The binder covers a surface of the transcriptional regulator MraZ from Burkholderia orbicola that is built mainly of strands, bordered by loops and helices. Small side chains there lie among charged ones, including several arginines and a lysine.

Target sequence: MFQGASALTLDAKGRMSVPSRYREALQGQAEGRVTVTKHPDGCLLLFPRPEWEVFRAKIAALPMDAHWWRRIFLGNAMDVDLDSAGRILVSPELRMAAGLEKEVMLLGMGSHFELWDSQTYNAKEQAAMAQGMPDALKNFTF

Starting minibinder, 85 residues: SNDGLSKYQIMKMMYEEVKKAKTIKEIKKIGDAYIKKYEKLKPFKQHFNTMVKNQSLDDIKEAIENKVAVDKEEEEAEKEKEEKQ

Backbone model:
Amino acid sequence: MFQGASALTLDAKGRMSVPSRYREALQGQAEGRVTVTKHPDGCLLLFPRPEWEVFRAKIAALPMDAHWWRRIFLGNAMDVDLDSAGRILVSPELRMAAGLEKEVMLLGMGSHFELWDSQTYNAKEQAAMAQGMPDALKNFTF
Amino acid sequence: SNDGLSKYQIMKMMYEEVKKAKTIKEIKKIGDAYIKKYEKLKPFKQHFNTMVKNQSLDDIKEAIENKVAVDKEEEEAEKEKEEKQ
């Protein structure tokens, strides 16, 4: 179960060192295999390969009128592996799609991660906090 | 002035102190002091604050070590580019 935010640095080639605590889980659960794809909110999704297979099956089962969401998630997916130094490579195309610069935020989202440009994430978080809780959460108790 | 120190050199100096720290409070104090003192580190302030807010002691040290490595690679790449011009 992945949770919490990690402020990380991409190098000029688009490599990111995955935090050591997640490397152990990725090696033990996924043999260091990760799949990266686009998210419509402007970040990237990073899945341990077994969790990607679960997500892929869900996307494939969507109705025919969800064609563009299948293209976004499946058509842009790239399989990457942790290298010997514990880094993953984010392609130029995926970095451009998410607006990633050097400073990135890796969020643990339970079974997978989101990878955000740090400035974009901070701006979106502030905007969401300013809007208040959506109606869908009005009955939620903390 | 700090005109003779590159961003990499300043980050490395900061990391040498950070790796000896025994608490996140000590890391925050070290980082805040470096960011205050060195203009080249001021763009890093928000990202550093996120590190100390959200990550464990060992994860923060690792993240800073990795940033030093990135800054070193950038300095080497910039030097190589200047030599080709």

All structures and outcomes here come from computational predictions of the interface, and none is measured. The starting binder meets MraZ mostly through helices 3 and 4. Each candidate is made from, and compared with, the best design so far, called the parent.

Following Pro43→Ser/Asn54→Leu, MraZ is predicted to be bound about as well as by the parent, which stays in place. On helix 3, position 43 only grazes target Glu103 as either residue. Leu54 loses most of the packing that Asn54 makes on target Ala5, while binder Val70 gains contact with target Leu10.

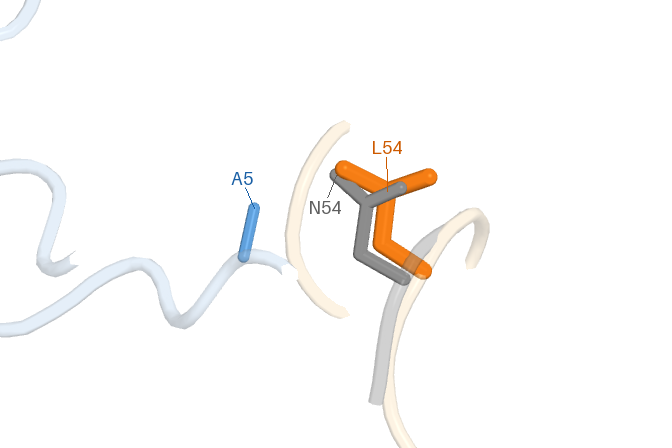
Asn54→Leu beside target Ala5, with the old side chain gray, the new one orange and the target blue. These views use one predicted model apiece and draw its polar contacts as dashes; only those that persist from model to model count as bonds in the text.

Carrying Lys7→Gln/Thr50→Asn/Asp59→Tyr/Glu62→Thr, the binder is expected to attach far less firmly. It has no reliable modelled position, so its new contacts cannot be read. In the parent, Asp59 and Glu62 on helix 4 form salt bridges with target Arg21 and Arg23. Removing both acids is a plausible cause, though no substitution is isolated.

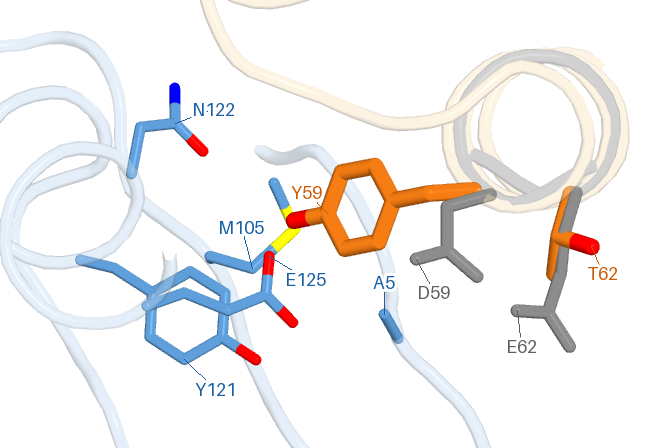
Asp59→Tyr/Glu62→Thr, with the old binder laid onto the new pose and target Ala5, Met105, Tyr121, Asn122 and Glu125 drawn.

After Ala63→His, the modelled binder holds on far more loosely than the parent does. Ala63 on helix 4 just brushes target Ala7, whereas histidine packs against target Leu8 and Ser17. Other contacts appear, but binder Met51 leaves target Ala7, Asp59 loses its salt bridge and Glu62 loses its hydrogen bond to the backbone of target Ser20. The ring probably needs more room than this spot offers.

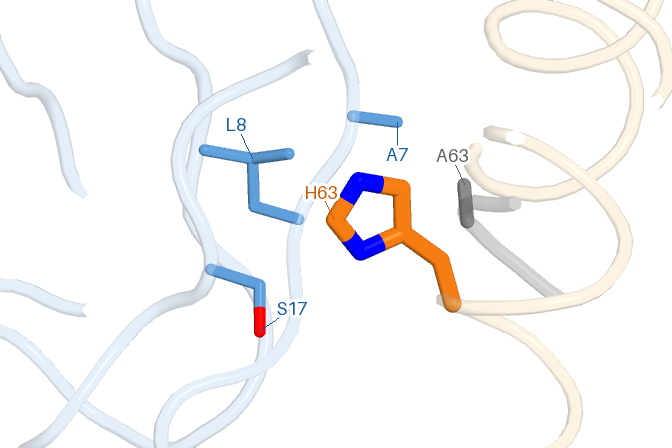
Ala63→His with target Ala7, Leu8 and Ser17.

Following Met51→Ile/Gln55→Ser/Asp59→Glu/Glu74→Trp, predicted binding is far worse, and no dependable pose emerges. The parent rests Met51 on target Ala7, hydrogen-bonds the loop residue Gln55 to that alanine's backbone and pairs Glu74 with target Lys102. Serine may be too short to reach and tryptophan cannot form a salt bridge, but their separate effects are unknown.

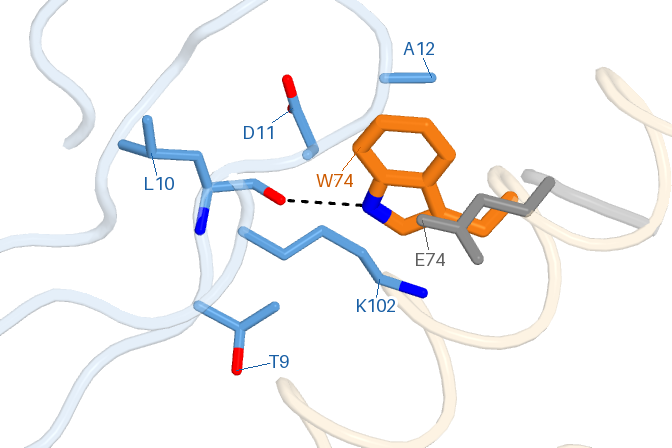
Glu74→Trp with target Thr9, Leu10, Asp11, Ala12 and Lys102.

Carrying Gln46→Thr, the binder is predicted to attach slightly more firmly, and this candidate becomes the parent. Either side chain at this helix 3 position makes only glancing contact with target Asn122, so the contacts do not explain the small gain.

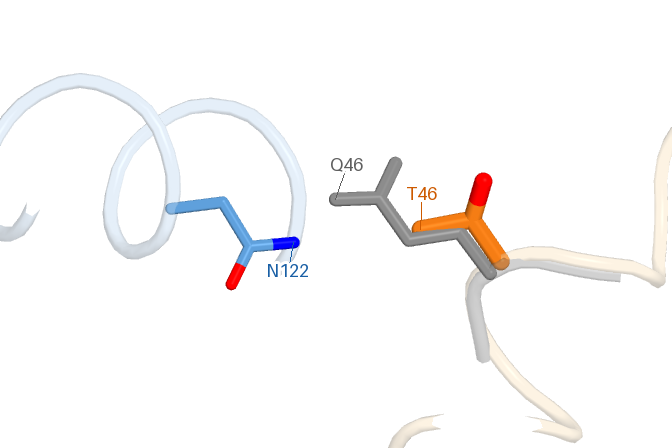
Gln46→Thr beside target Asn122.

After Leu57→Ile/Lys67→Thr, the computed hold on MraZ is looser than the parent's. Both positions are on helix 4, where residue 57 makes no lasting target contact in either form. Thr67 hydrogen-bonds to target Thr9, which the lysine scarcely reaches, and helix 3 gains some packing. However, binder Glu62 loses its bond to the backbone of target Ser20, which may outweigh those additions.

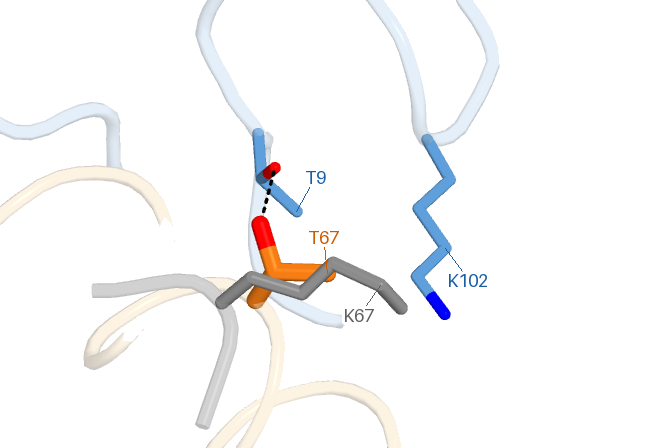
Lys67→Thr with target Thr9 and Lys102.

Following Lys7→Leu/Thr50→Asn, MraZ is predicted to be bound better than by the parent, and both substitutions are carried forward. Leu7 on helix 1 makes no steady contact, but it removes a positive charge near target Lys102. Asn50 on helix 3 gives up threonine's packing on target Ala7, stays against Met105 and uses its amide to hydrogen-bond to Asn122. Less repulsion, the new bond or both could account for the gain.

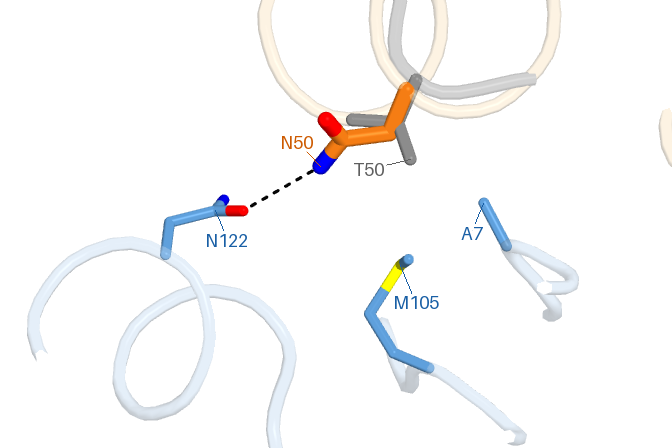
Thr50→Asn with target Ala7, Met105 and Asn122.

Carrying Ile24→Val/Thr46→Gln, the binder is expected to attach with about equal firmness, so the parent is kept. Position 24 on helix 2 has no persistent contact with MraZ. The restored Gln46 packs against target Asn122 without evident benefit, suggesting that the choice between glutamine and threonine matters little.

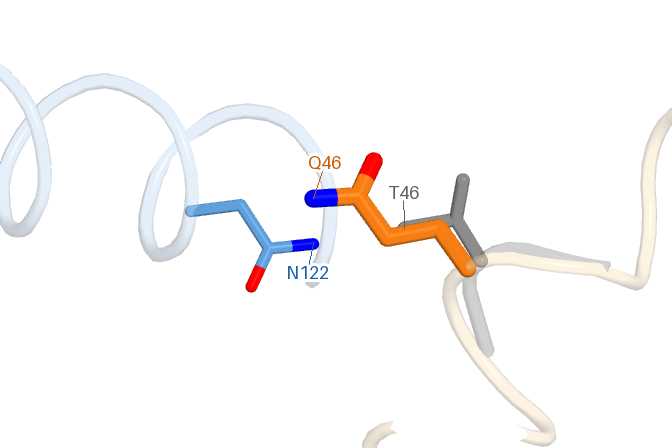
Thr46→Gln beside target Asn122.

After Glu73→His/Glu74→Asp, the modelled binder holds on more loosely than the parent does. His73 removes a negative charge from helix 4 near target Asp11. The shorter Asp74 keeps the salt bridge to target Lys102 but no longer packs against it, and binder Asp71 loses its own bridge to that lysine. This weakened pairing may cost more than the relief of repulsion returns.

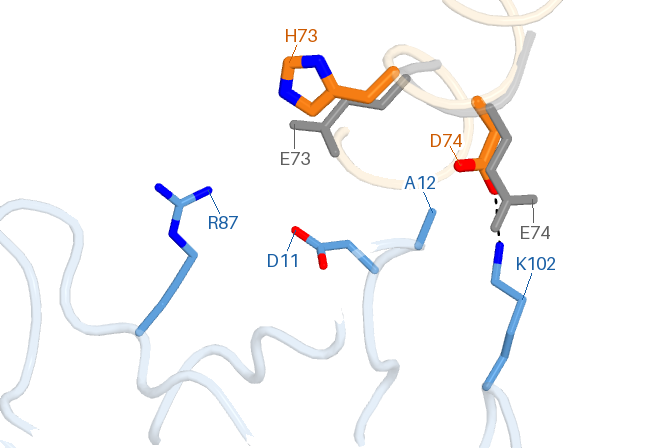
Glu73→His/Glu74→Asp with target Asp11, Ala12, Arg87 and Lys102.

Following His47→Ile/Met51→Lys, MraZ is predicted to be bound far worse, and the binder cannot be placed with confidence. In the parent, His47 on helix 3 lies against target Ala7, Glu103 and Val104 and hydrogen-bonds to Ser118 and the Leu8 backbone. An isoleucine side chain cannot make those bonds, and Lys51 brings a charge where methionine covers target Ala7. Either change could be responsible.

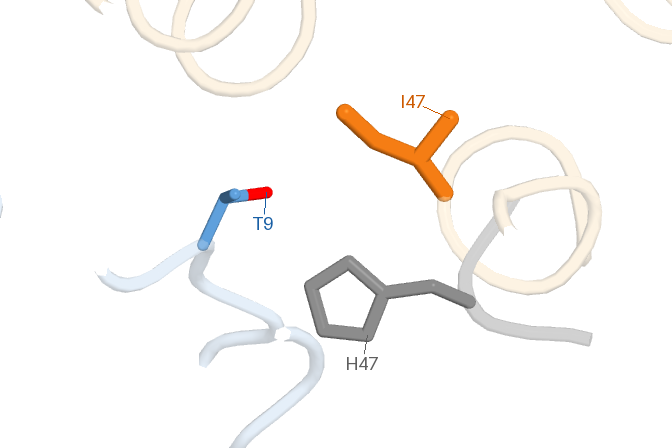
His47→Ile, with the old binder laid onto the new pose and target Thr9 drawn.

Carrying Ile24→Val/Pro43→Ser/Glu75→Asp/Glu80→Ala, the binder is predicted to attach more firmly, and all four substitutions pass into the new parent. Ser43 still only skims target Glu103, and positions 24, 75 and 80 have no steady target contact before or after. Binder Glu74 even loses its packing on target Lys102, though its salt bridge remains. The contacts leave this gain unexplained.

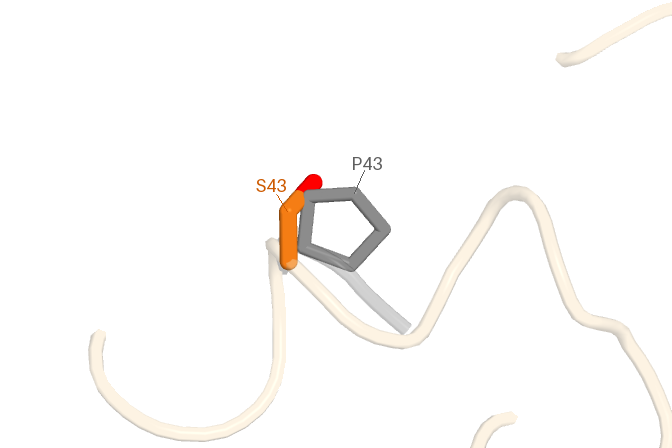
Pro43→Ser, with no target residue close enough to draw.

After Tyr38→His/His47→Gly/Glu62→Asp/Val70→Phe, the computed hold is far looser, with no trustworthy pose. Loop residue Tyr38 has no stable target contact in the parent, but the others do. Glycine removes the His47 ring, aspartate shortens the reach toward target Ser20 and Arg23, and phenylalanine adds bulk where valine fits against target Thr9 and Asp11. Any of these might disrupt the interface.

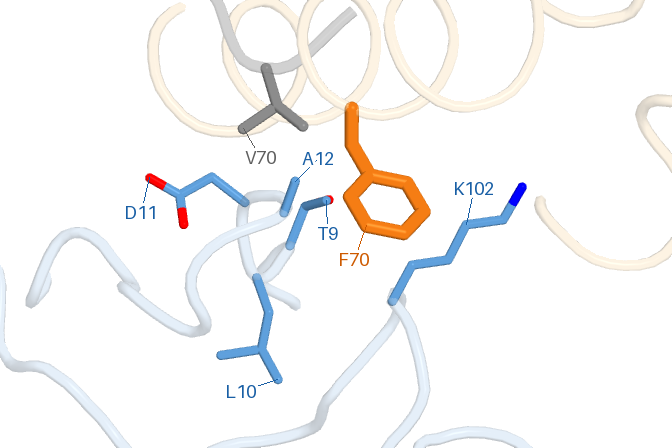
Val70→Phe with target Thr9, Leu10, Asp11, Ala12 and Lys102.

Following Phe44→Asn/His47→Tyr/Met51→Tyr/Asn66→Gln, MraZ is expected to be bound far worse than by the parent. Position 44 loses a faint contact with target Glu103. Tyr47 lies against target Lys102 and Glu103 without histidine's hydrogen bonds. Tyr51 and Gln66 keep their packing and add bonds to target Thr9 and Ser17, respectively. Meanwhile binder Asn50 leaves target Met105 and Glu62 loses its bridge to target Arg23, suggesting that the larger side chains unsettle both helices.

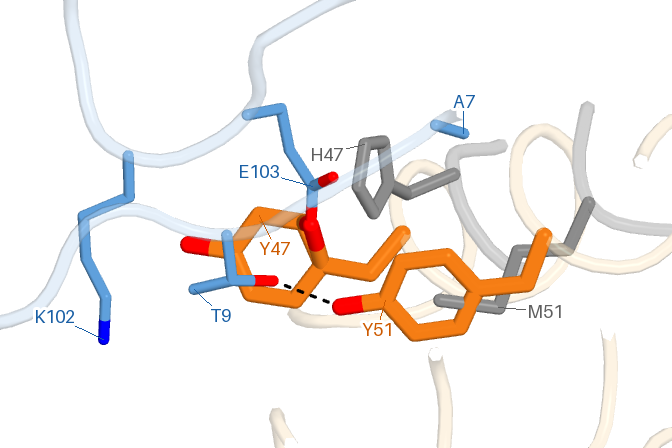
His47→Tyr/Met51→Tyr, with the old binder laid onto the new pose and target Ala7, Thr9, Lys102 and Glu103 drawn.

Carrying Asn50→Ile/Met51→Trp/Glu62→Ser/Asn66→Thr, the binder is predicted to attach far less firmly, and its placement is uncertain. These substitutions remove the amide that bonds to target Asn122 and the acid that pairs with Arg23, and they reshape the side chains facing target Ala7 and Ser17. Lost polar contacts and crowding by tryptophan are both plausible causes.

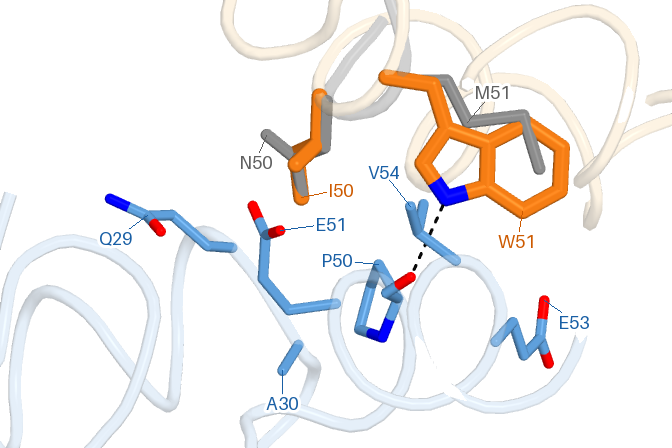
Asn50→Ile/Met51→Trp, with the old binder laid onto the new pose and target Gln29, Ala30, Pro50, Glu51, Glu53 and Val54 drawn.

After Lys67→Gln, the modelled binder holds on more loosely than the parent does. Glutamine removes a like charge near target Lys102, and it both packs against and hydrogen-bonds to target Thr9. These changes look favorable and do not explain the loss. As in the Thr67 candidate, a new bond to Thr9 accompanies weaker predicted binding.

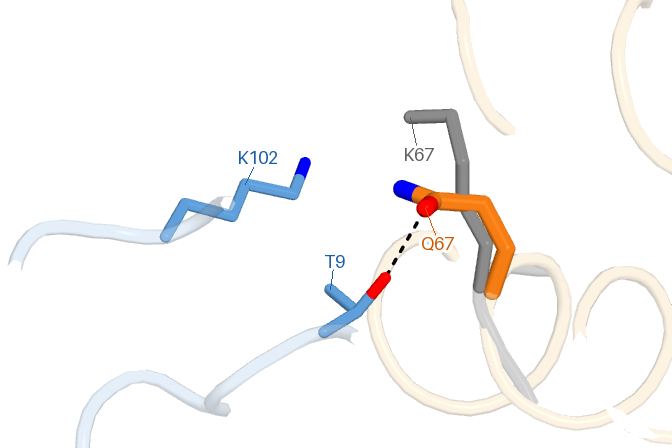
Lys67→Gln with target Thr9 and Lys102.

Following Glu62→Leu, MraZ is predicted to be bound far worse than by the parent. Leucine rests on target Pro19 and Ser20, but it cannot reproduce glutamate's hydrogen bonds to the Ser20 side chain and backbone or its salt bridge to Arg23. New contacts from binder Gln55 and Asp59 do not compensate. Made alone, this substitution is the clearest sign that the carboxylate matters.

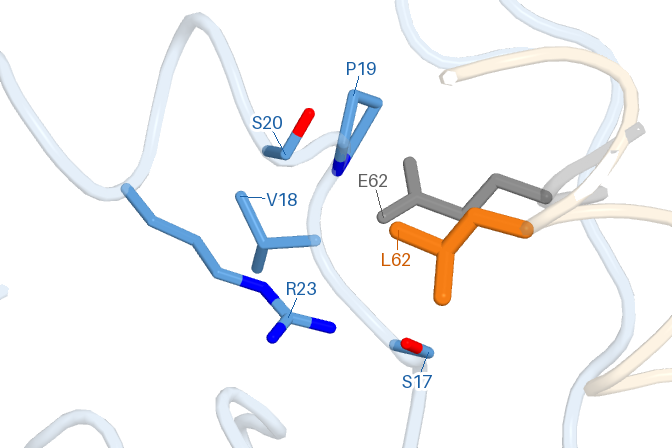
Glu62→Leu with target Ser17, Val18, Pro19, Ser20 and Arg23.

The best design overall carries Lys7→Leu/Ile24→Val/Pro43→Ser/Gln46→Thr/Thr50→Asn/Glu75→Asp/Glu80→Ala. It is predicted to bind far better than the starting design, with a confidently modelled interface.

Final sequence: SNDGLSLYQIMKMMYEEVKKAKTVKEIKKIGDAYIKKYEKLKSFKTHFNNMVKNQSLDDIKEAIENKVAVDKEEDEAEKAKEEKQ

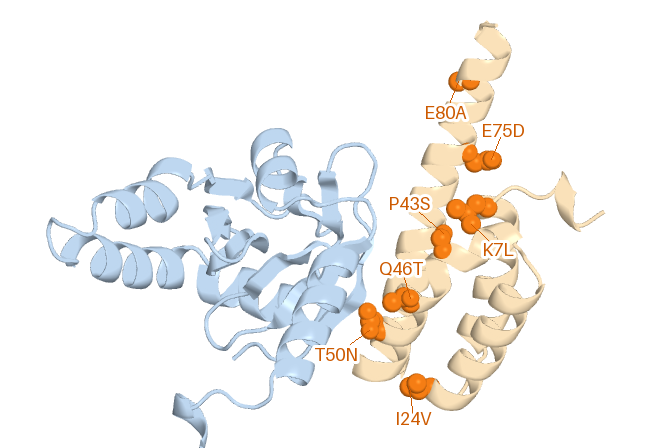
The whole final complex, with MraZ pale blue, the binder pale orange and side chains that differ from the start as orange spheres.

The predictions favor a binder with polar anchors on both contacting helices. On helix 4, the best-supported choice is Glu62, facing target Ser20 and Arg23. On helix 3 it is His47, bonded to target Leu8 and Ser118, although its replacements all come with other substitutions. The best design also keeps nonpolar Met51 on target Ala7, Gln55 bonded to that residue's backbone and compact Val70 on target Thr9 and Asp11. Its acids face target bases, with Asp59 at Arg21 and Asp71 and Glu74 at Lys102.

The predictions also favor a small residue at binder position 63, lysine at 67, and Leu7 together with Asn50. They disfavor bulk at 63, a nonpolar replacement for Glu62, and new contacts gained at the expense of the existing hydrogen bonds and salt bridges. Positions with little or no target contact remain worth varying, since substitutions there can also improve predicted binding.